Fitting a nanobody to a bacterial phage-related protein

How does a binder grip a surface where greasy side chains, charged groups and exposed backbone lie side by side? Burying the first can pay, but stripping water from the others is costly unless they find new partners. That was the problem posed by a bacterial phage-related protein, at a site spanning an N-terminal loop, a strand and neighbouring helices.

The target sequence was: MFIELPRPLYWEGSSKKDFQAFPLAVQKHLGMCLFIVQSGRRPAASKPWHGLGSGVFELVDDHRGNTFRAVYLVRIGNGVHVLHAFQKKSKSGISTPRPDIALITRRLKQVQARYGPHKRQS

The starting nanobody was: QLQLVESGGGLVQAGGSLRLSCTASGSVSSMGWFRQGPGKEREFVASITLFFGITYYVDSVKGRFTISRDNAKNTLYLQMNSLKSEDTAVYYCAAKSTKPGDPSQHWGKGTRVTVSS

Modelled complex:
């Protein structure tokens, strides 16, 4: 079995800039998690993202009373697509804010449209 | 199409050093070095991710080899120190493109490193 390089990491929309706005410690932790995902494994910080089909996950980092999240997609295009990076304030409800859900959903559809239905089976 | 050109191979005595280079023709998401010794299968040596700069090494080279890059020159380096005869191989540069829809691993043609006792 060949050993391959980590899978490509693709940033959708403003997700790269949004990720880079996180505290440096959060970027280092979630960056290592994304490397693990690129290597074909699932990091401990990863949770399935429900309601958008299989292959959508979130990374979570609780840092100084705030929750930082990076939502990513695997199984399309043989790469890792970061769909959204955002902070959930500590006093927010337990659910993800509706604007963040809408953005994740829109960017998922954009990735799906880019590859077409037959490429999603790879 | 992404193209990769290696250089820097040669003949060196055990304990010596060499620096390999690999220049990419386009934007890359990750790069790395593999090697194939005489009568052996191609094996992983080291890799680096371009956005986070995360490096990984096979255990047999850890502490002796350093992977790095020069973003301005789009060039990957492998600094090889304390070379051993078992490091004798053709060294191949590999990369993954940043182009969505191109998930394949691209290869250079290789550069030969011979470590004499």
């Amino acid at each position: 079995m060949f050993i391959e390089l980590p899978r490509p990491l693709y940033w959708e929309g403003s997700s790269k800039k949004d990720f880079q706005a996180f505290p440096l410690a959060v970027q280092k932790h979630l960056g290592m998690c994304l490397f693990i995902v690129q290597s074909g494994r699932r990091p401990a910080a990863s949770k399935p993202w429900h309601g958008l089909g299989s292959g959508v996950f979130e990374l979570v980092d609780d840092h100084r009373g705030n929750t930082f999240r990076a939502v990513y997609l695997v199984r399309i295009g043989n790469g890792v697509h970061v769909l959204h990076a955002f902070q959930k304030k500590s006093k927010s409800g337990i659910s993800t804010p509706r604007p963040d859900i809408a953005l994740i959903t829109r960017r998922l559809k954009q990735v799906q449209a880019r590859y077409g239905p037959h490429k999603r089976q790879s | 199409q992404l193209q990769l050109v290696e250089s820097g191979g040669g003949l060196v005595q055990a304990g010596g050093s060499l620096r390999l280079s690999c220049t990419a023709s386009g934007s890359v998401s990750s790069m790395g070095w593999f090697r194939q010794g005489p009568g052996k299968e191609r094996e992983f040596v080291a890799s680096i991710t371009l956005f986070f700069g995360i490096t990984y090494y096979v255990d047999s080279v850890k502490g002796r080899f350093t992977i790095s890059r020069d973003n301005a020159k789009n060039t990957l380096y492998l600094q090889m120190n304390s070379l051993k005869s078992e490091d004798t191989a053709v060294y191949y540069c590999a990369a993954k493109s940043t182009k969505p829809g191109d998930p394949s691993q691209h290869w250079g043609k290789g550069t030969r490193v011979t470590v004499s006792s």

All structures and changes in binding were computed from predicted complexes, and none was measured. Residues were numbered sequentially along each chain, without an antibody numbering scheme. Each round mutated the current lead, the best design so far, and was compared with it.

Round 1 made S30W in the nanobody's first binding loop, CDR1, where serine hydrogen-bonded to the backbone of target P6. The variant ranked far lower and was dropped. No reliable binding arrangement emerged, perhaps because an indole could not fit so near the target's main chain.

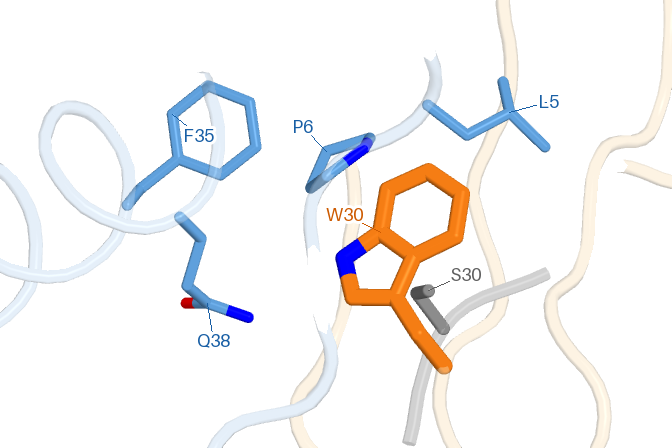
S30W beside target L5, P6, F35 and Q38, with the old side chain gray, the new one orange and target residues blue. The close-ups each come from a single predicted structure, whose polar contacts are dashed; only those that persist from model to model count as bonds in the text.

Round 2 tried I54W/Q105W. In CDR2, I54 lay against the target's helical M32 and F35, while Q105 in CDR3 touched target E4 and L5 and hydrogen-bonded to the L5 backbone. The pair badly underperformed in silico. The complex became uncertain, possibly through crowding, though neither mutation could be blamed individually.

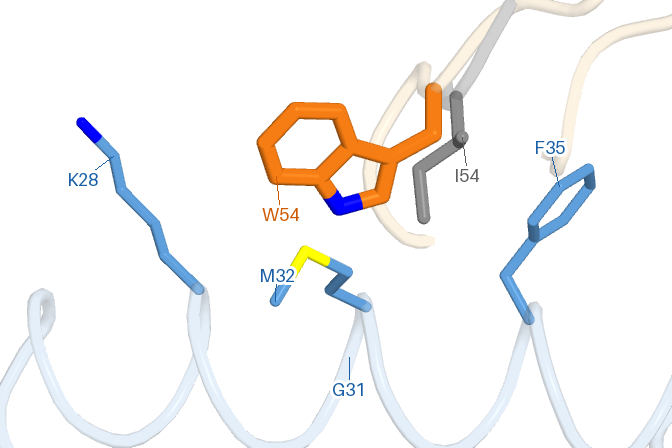
I54W near target G31, M32 and F35.

Round 3 introduced K96Y in CDR3. The lysine had formed a salt bridge with target E4 and rested on L5 and P8. This was a better predicted binder and became the current lead. Tyrosine gave up the bridge but lay along target L5, P6, R7 and P8, while the backbone of binder P103 gained a hydrogen bond to target N78. A flat ring against this proline-rich loop apparently outweighed the charge pair.

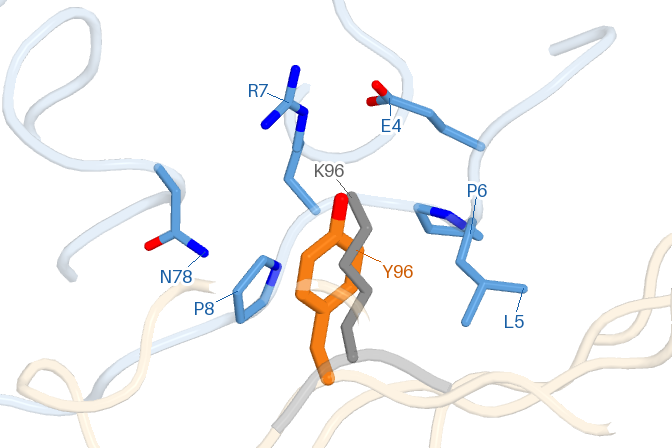
K96Y along target E4 to P8.

Round 4 made A94L at the base of CDR3, where alanine touched target L5. It ranked far below the current lead. Leucine still met L5, but binder S29 lost a hydrogen bond to the backbone of target L9, and other contacts shifted. The extra bulk may have disturbed the loops, although the contacts did not clearly explain so large a drop.

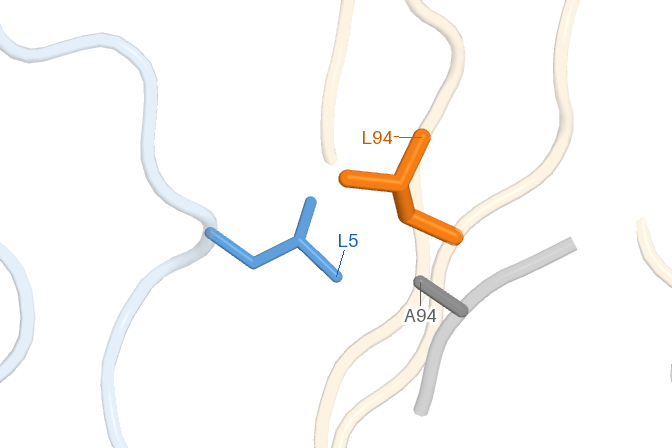
A94L beside target L5.

Round 5 tested S104R, at a CDR3 position without a lasting target contact. The ranking was essentially unchanged, so the current lead stayed. Arginine found no steady partner either, and probably faced solvent.

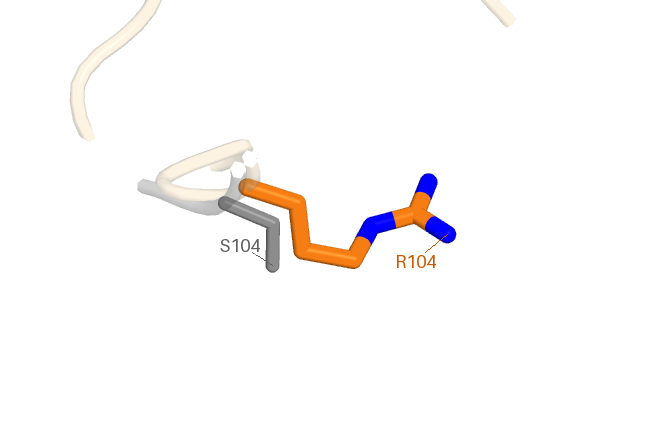
S104R, with no target residue near enough to be drawn.

Round 6 brought I54K, replacing the isoleucine against target M32 and F35. The result was a much poorer predicted binder. It could not be placed with confidence, plausibly because those nonpolar residues offered nothing to compensate a buried charge.

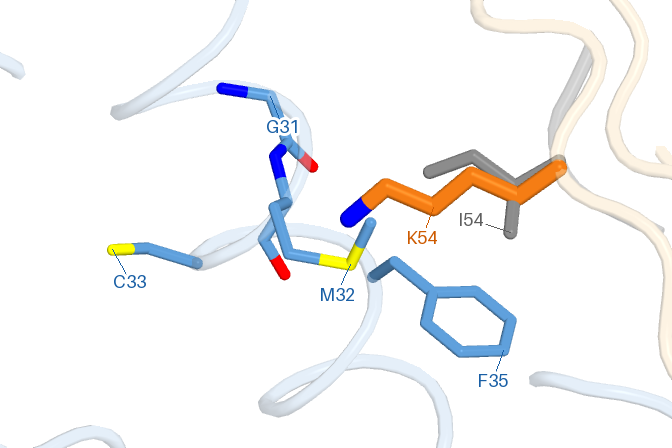
I54K laid onto the earlier design's pose, near target G31, M32 and F35.

Round 7 made F51D in CDR2, where phenylalanine contacted target W11, K16, F19 and Q20. The variant outperformed the current lead in silico and replaced it. Aspartate touched target L9 and W11, hydrogen-bonded to W11 and formed a salt bridge with K16, while CDR3 rearranged its backbone hydrogen bonds. The carboxylate probably satisfied polar groups that the ring had merely covered.

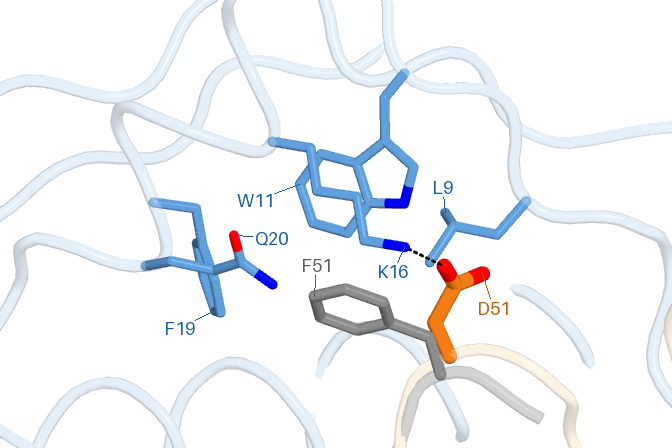
F51D among target L9, W11, K16, F19 and Q20.

Round 8 combined S97G/P100Y in CDR3. S97 grazed target P8 and Y10, and P100 sat on target Y10, its backbone hydrogen-bonded to target Y115. The combination ranked far lower and was discarded. No convincing complex was predicted. Adding glycine while removing proline may have left the loop too flexible.

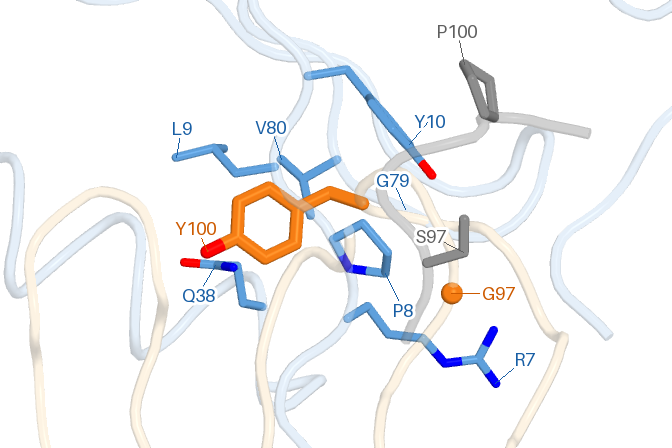
S97G/P100Y laid onto the earlier design's pose, near target R7 to Y10.

Round 9 tried S30F. The serine now nestled against target P6 as well as bonding to its backbone. This variant severely underperformed in silico. Like tryptophan, phenylalanine left the binding arrangement unresolved, suggesting that a large ring was no substitute for the small hydroxyl.

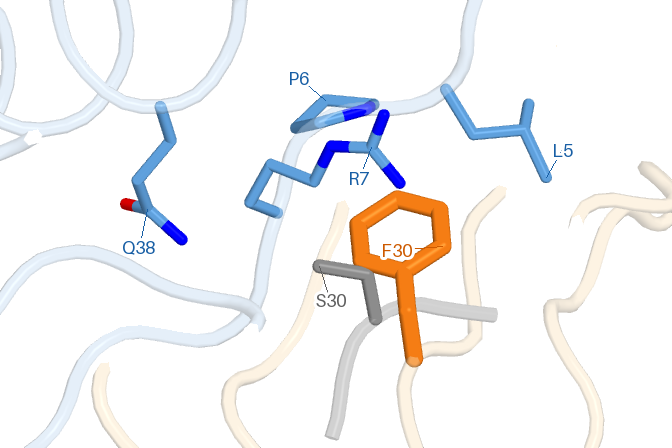
S30F near target L5, P6, R7 and Q38.

Round 10 introduced T49I in CDR2, where threonine touched both target P6 and F35. It was a far poorer predicted binder. Isoleucine kept only P6, and binder S30 and Y96 lost their packing against that proline. Even this modest enlargement seemed to upset a close fit.

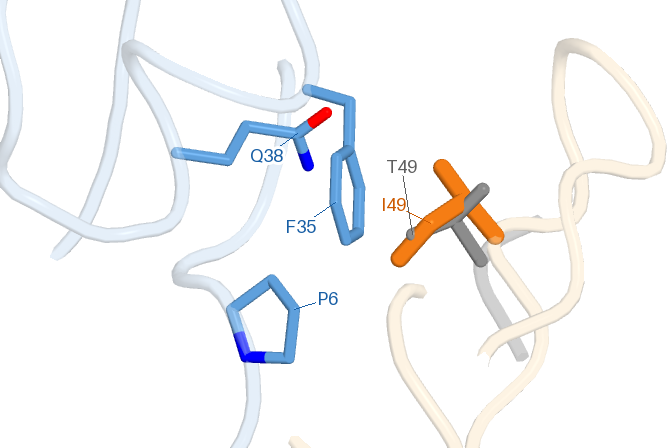
T49I beside target P6, F35 and Q38.

Round 11 paired S30R/F52V, changing the serine at target P6 and a CDR2 ring seated among target W11, F19, G31 and L34. The design ranked much lower. The nanobody shifted: arginine bonded to the backbone of target L5 but lay near the like charge of R7, and valine only brushed target Y10. Repulsion and lost hydrophobic packing could both have contributed.

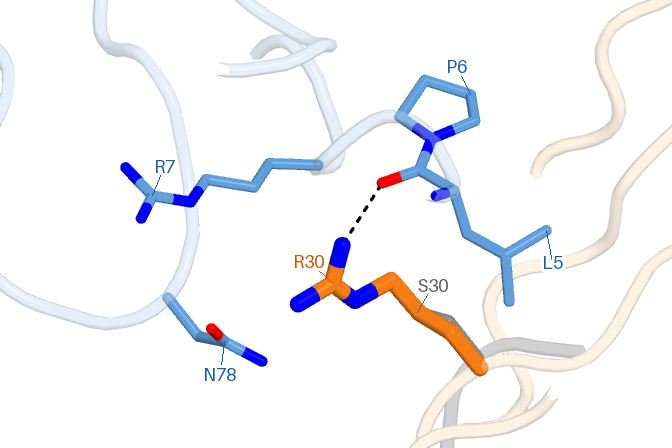
S30R near target L5, P6 and R7, with the old binder laid onto the new pose.

Round 12 tested D51V/Y56L. The aspartate held target W11 and K16, while Y56, just past CDR2, skimmed target F35. The pair underperformed in silico and was set aside. Leucine settled against F35, but valine made only faint contact with target L9 and W11. Losing the hydrogen bond and salt bridge was a likely cost, though the mutations were not tested separately.

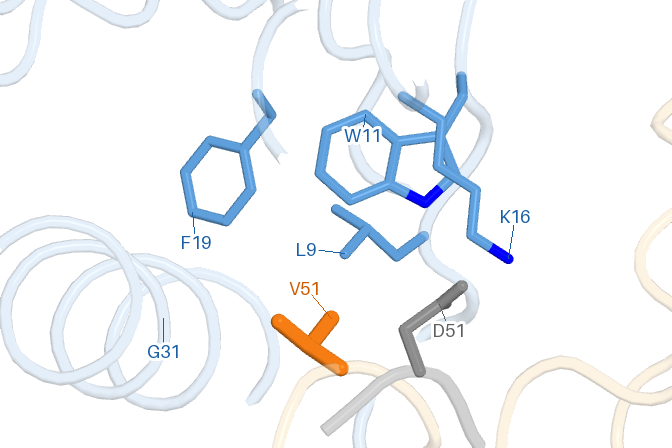
D51V near target L9, W11 and K16.

Round 13 made Y56T/P103E, at positions in light contact with target F35 and N78, respectively. It ranked higher, and both mutations entered the current lead. Threonine still only skimmed F35, whereas E103 in CDR3 packed against N78 and took over a backbone hydrogen bond to it from binder D102. Better seating of the loop may have helped, but neither mutation could claim sole credit.

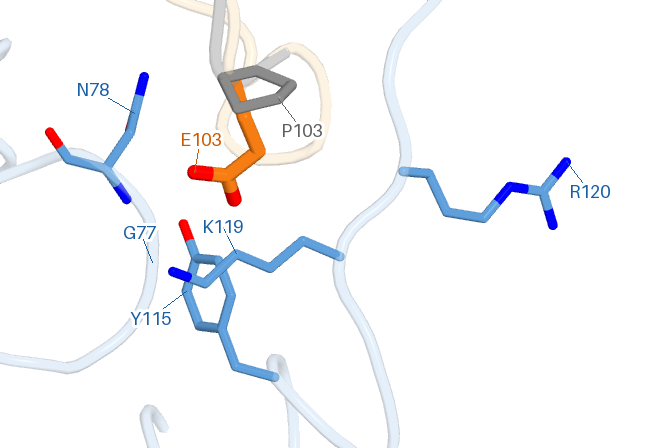
P103E near target G77, N78, Y115 and K119.

Round 14 examined P100Y alone, the proline by now having no persistent target contact. The variant ranked about level and was not adopted. Tyrosine lay against target R114 and Y115 and hydrogen-bonded to the R114 backbone, so added contacts did not guarantee a gain. This cast suspicion on S97G in round 8, although the surrounding design had since changed.

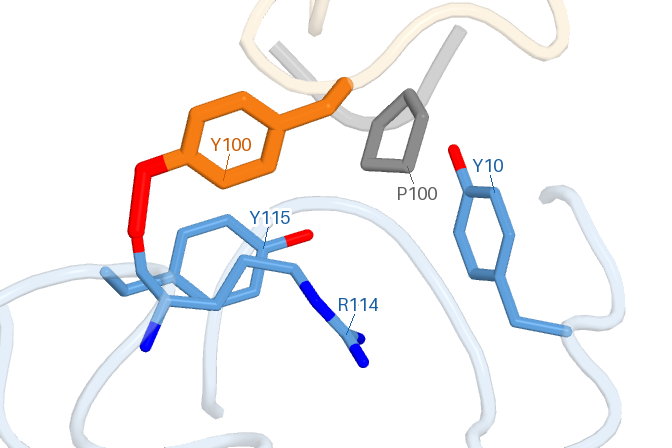
P100Y with target Y10, R114 and Y115.

Round 15 made Y96R, replacing the ring that lay along target L5 to P8. It was a poorer predicted binder, and tyrosine stayed. Arginine restored the salt bridge to target E4 and bonded to the L5 backbone, but left P6 and R7. As with lysine, charge pairing appeared to be worth less than covering the loop.

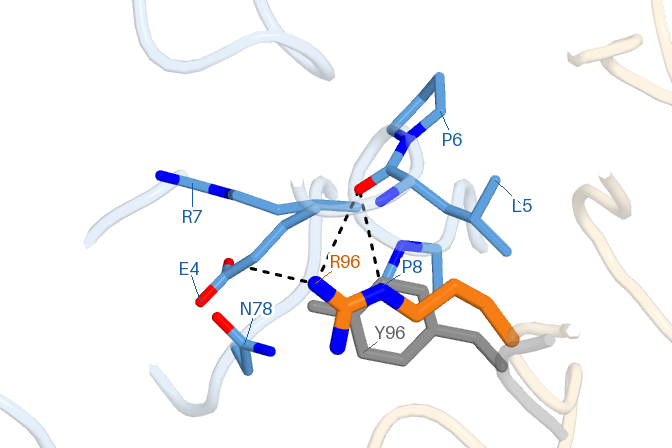
Y96R along target E4 to P8.

Round 16 tried Y96R/K99R, changing the same tyrosine and a CDR3 lysine with no stable target partner. This also ranked below the current lead. R96 bonded to the backbone of target L5 without the salt bridge, and R99 scarcely reached target Y10, apparently too little to offset the missing ring.

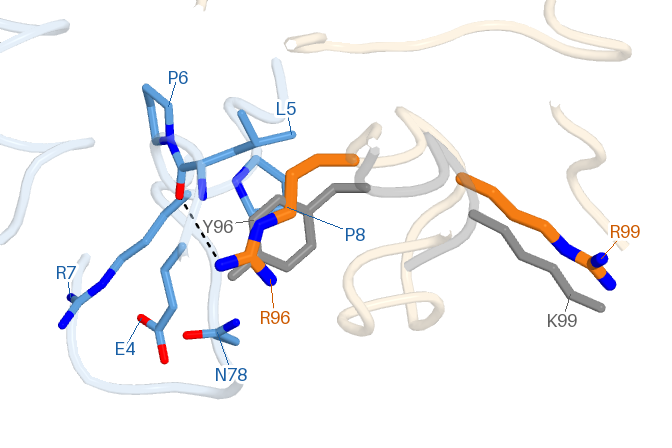
Y96R/K99R with target E4 to P8 and N78.

The best design was therefore that of round 13, carrying F51D/Y56T/K96Y/P103E. It ranked far higher than the starting nanobody, with a confidently predicted interface.

Its sequence was: QLQLVESGGGLVQAGGSLRLSCTASGSVSSMGWFRQGPGKEREFVASITLDFGITTYVDSVKGRFTISRDNAKNTLYLQMNSLKSEDTAVYYCAAYSTKPGDESQHWGKGTRVTVSS

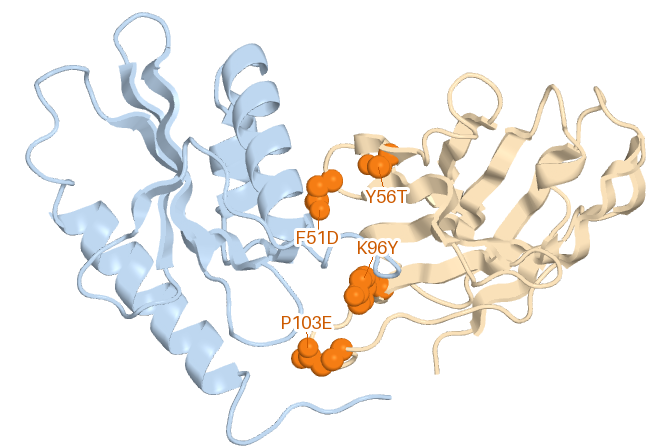
The final complex, with the target pale blue, the binder pale orange and side chains that differ from the start as orange spheres.

Along the target's N-terminal loop, the predictions favored an aromatic ring at binder position 96, with small hydroxyl-bearing residues at 30 and 49 around target P6. Against the helices, they favored keeping the binder's hydrophobic F52 and I54, beside an aspartate at 51 to engage target W11 and K16. Threonine at binder position 56 and glutamate at 103 were favored as a pair. The binder changes to avoid were added bulk at 30, 49 or 94, positive charge at 54 or 96 and, more tentatively, glycine at 97.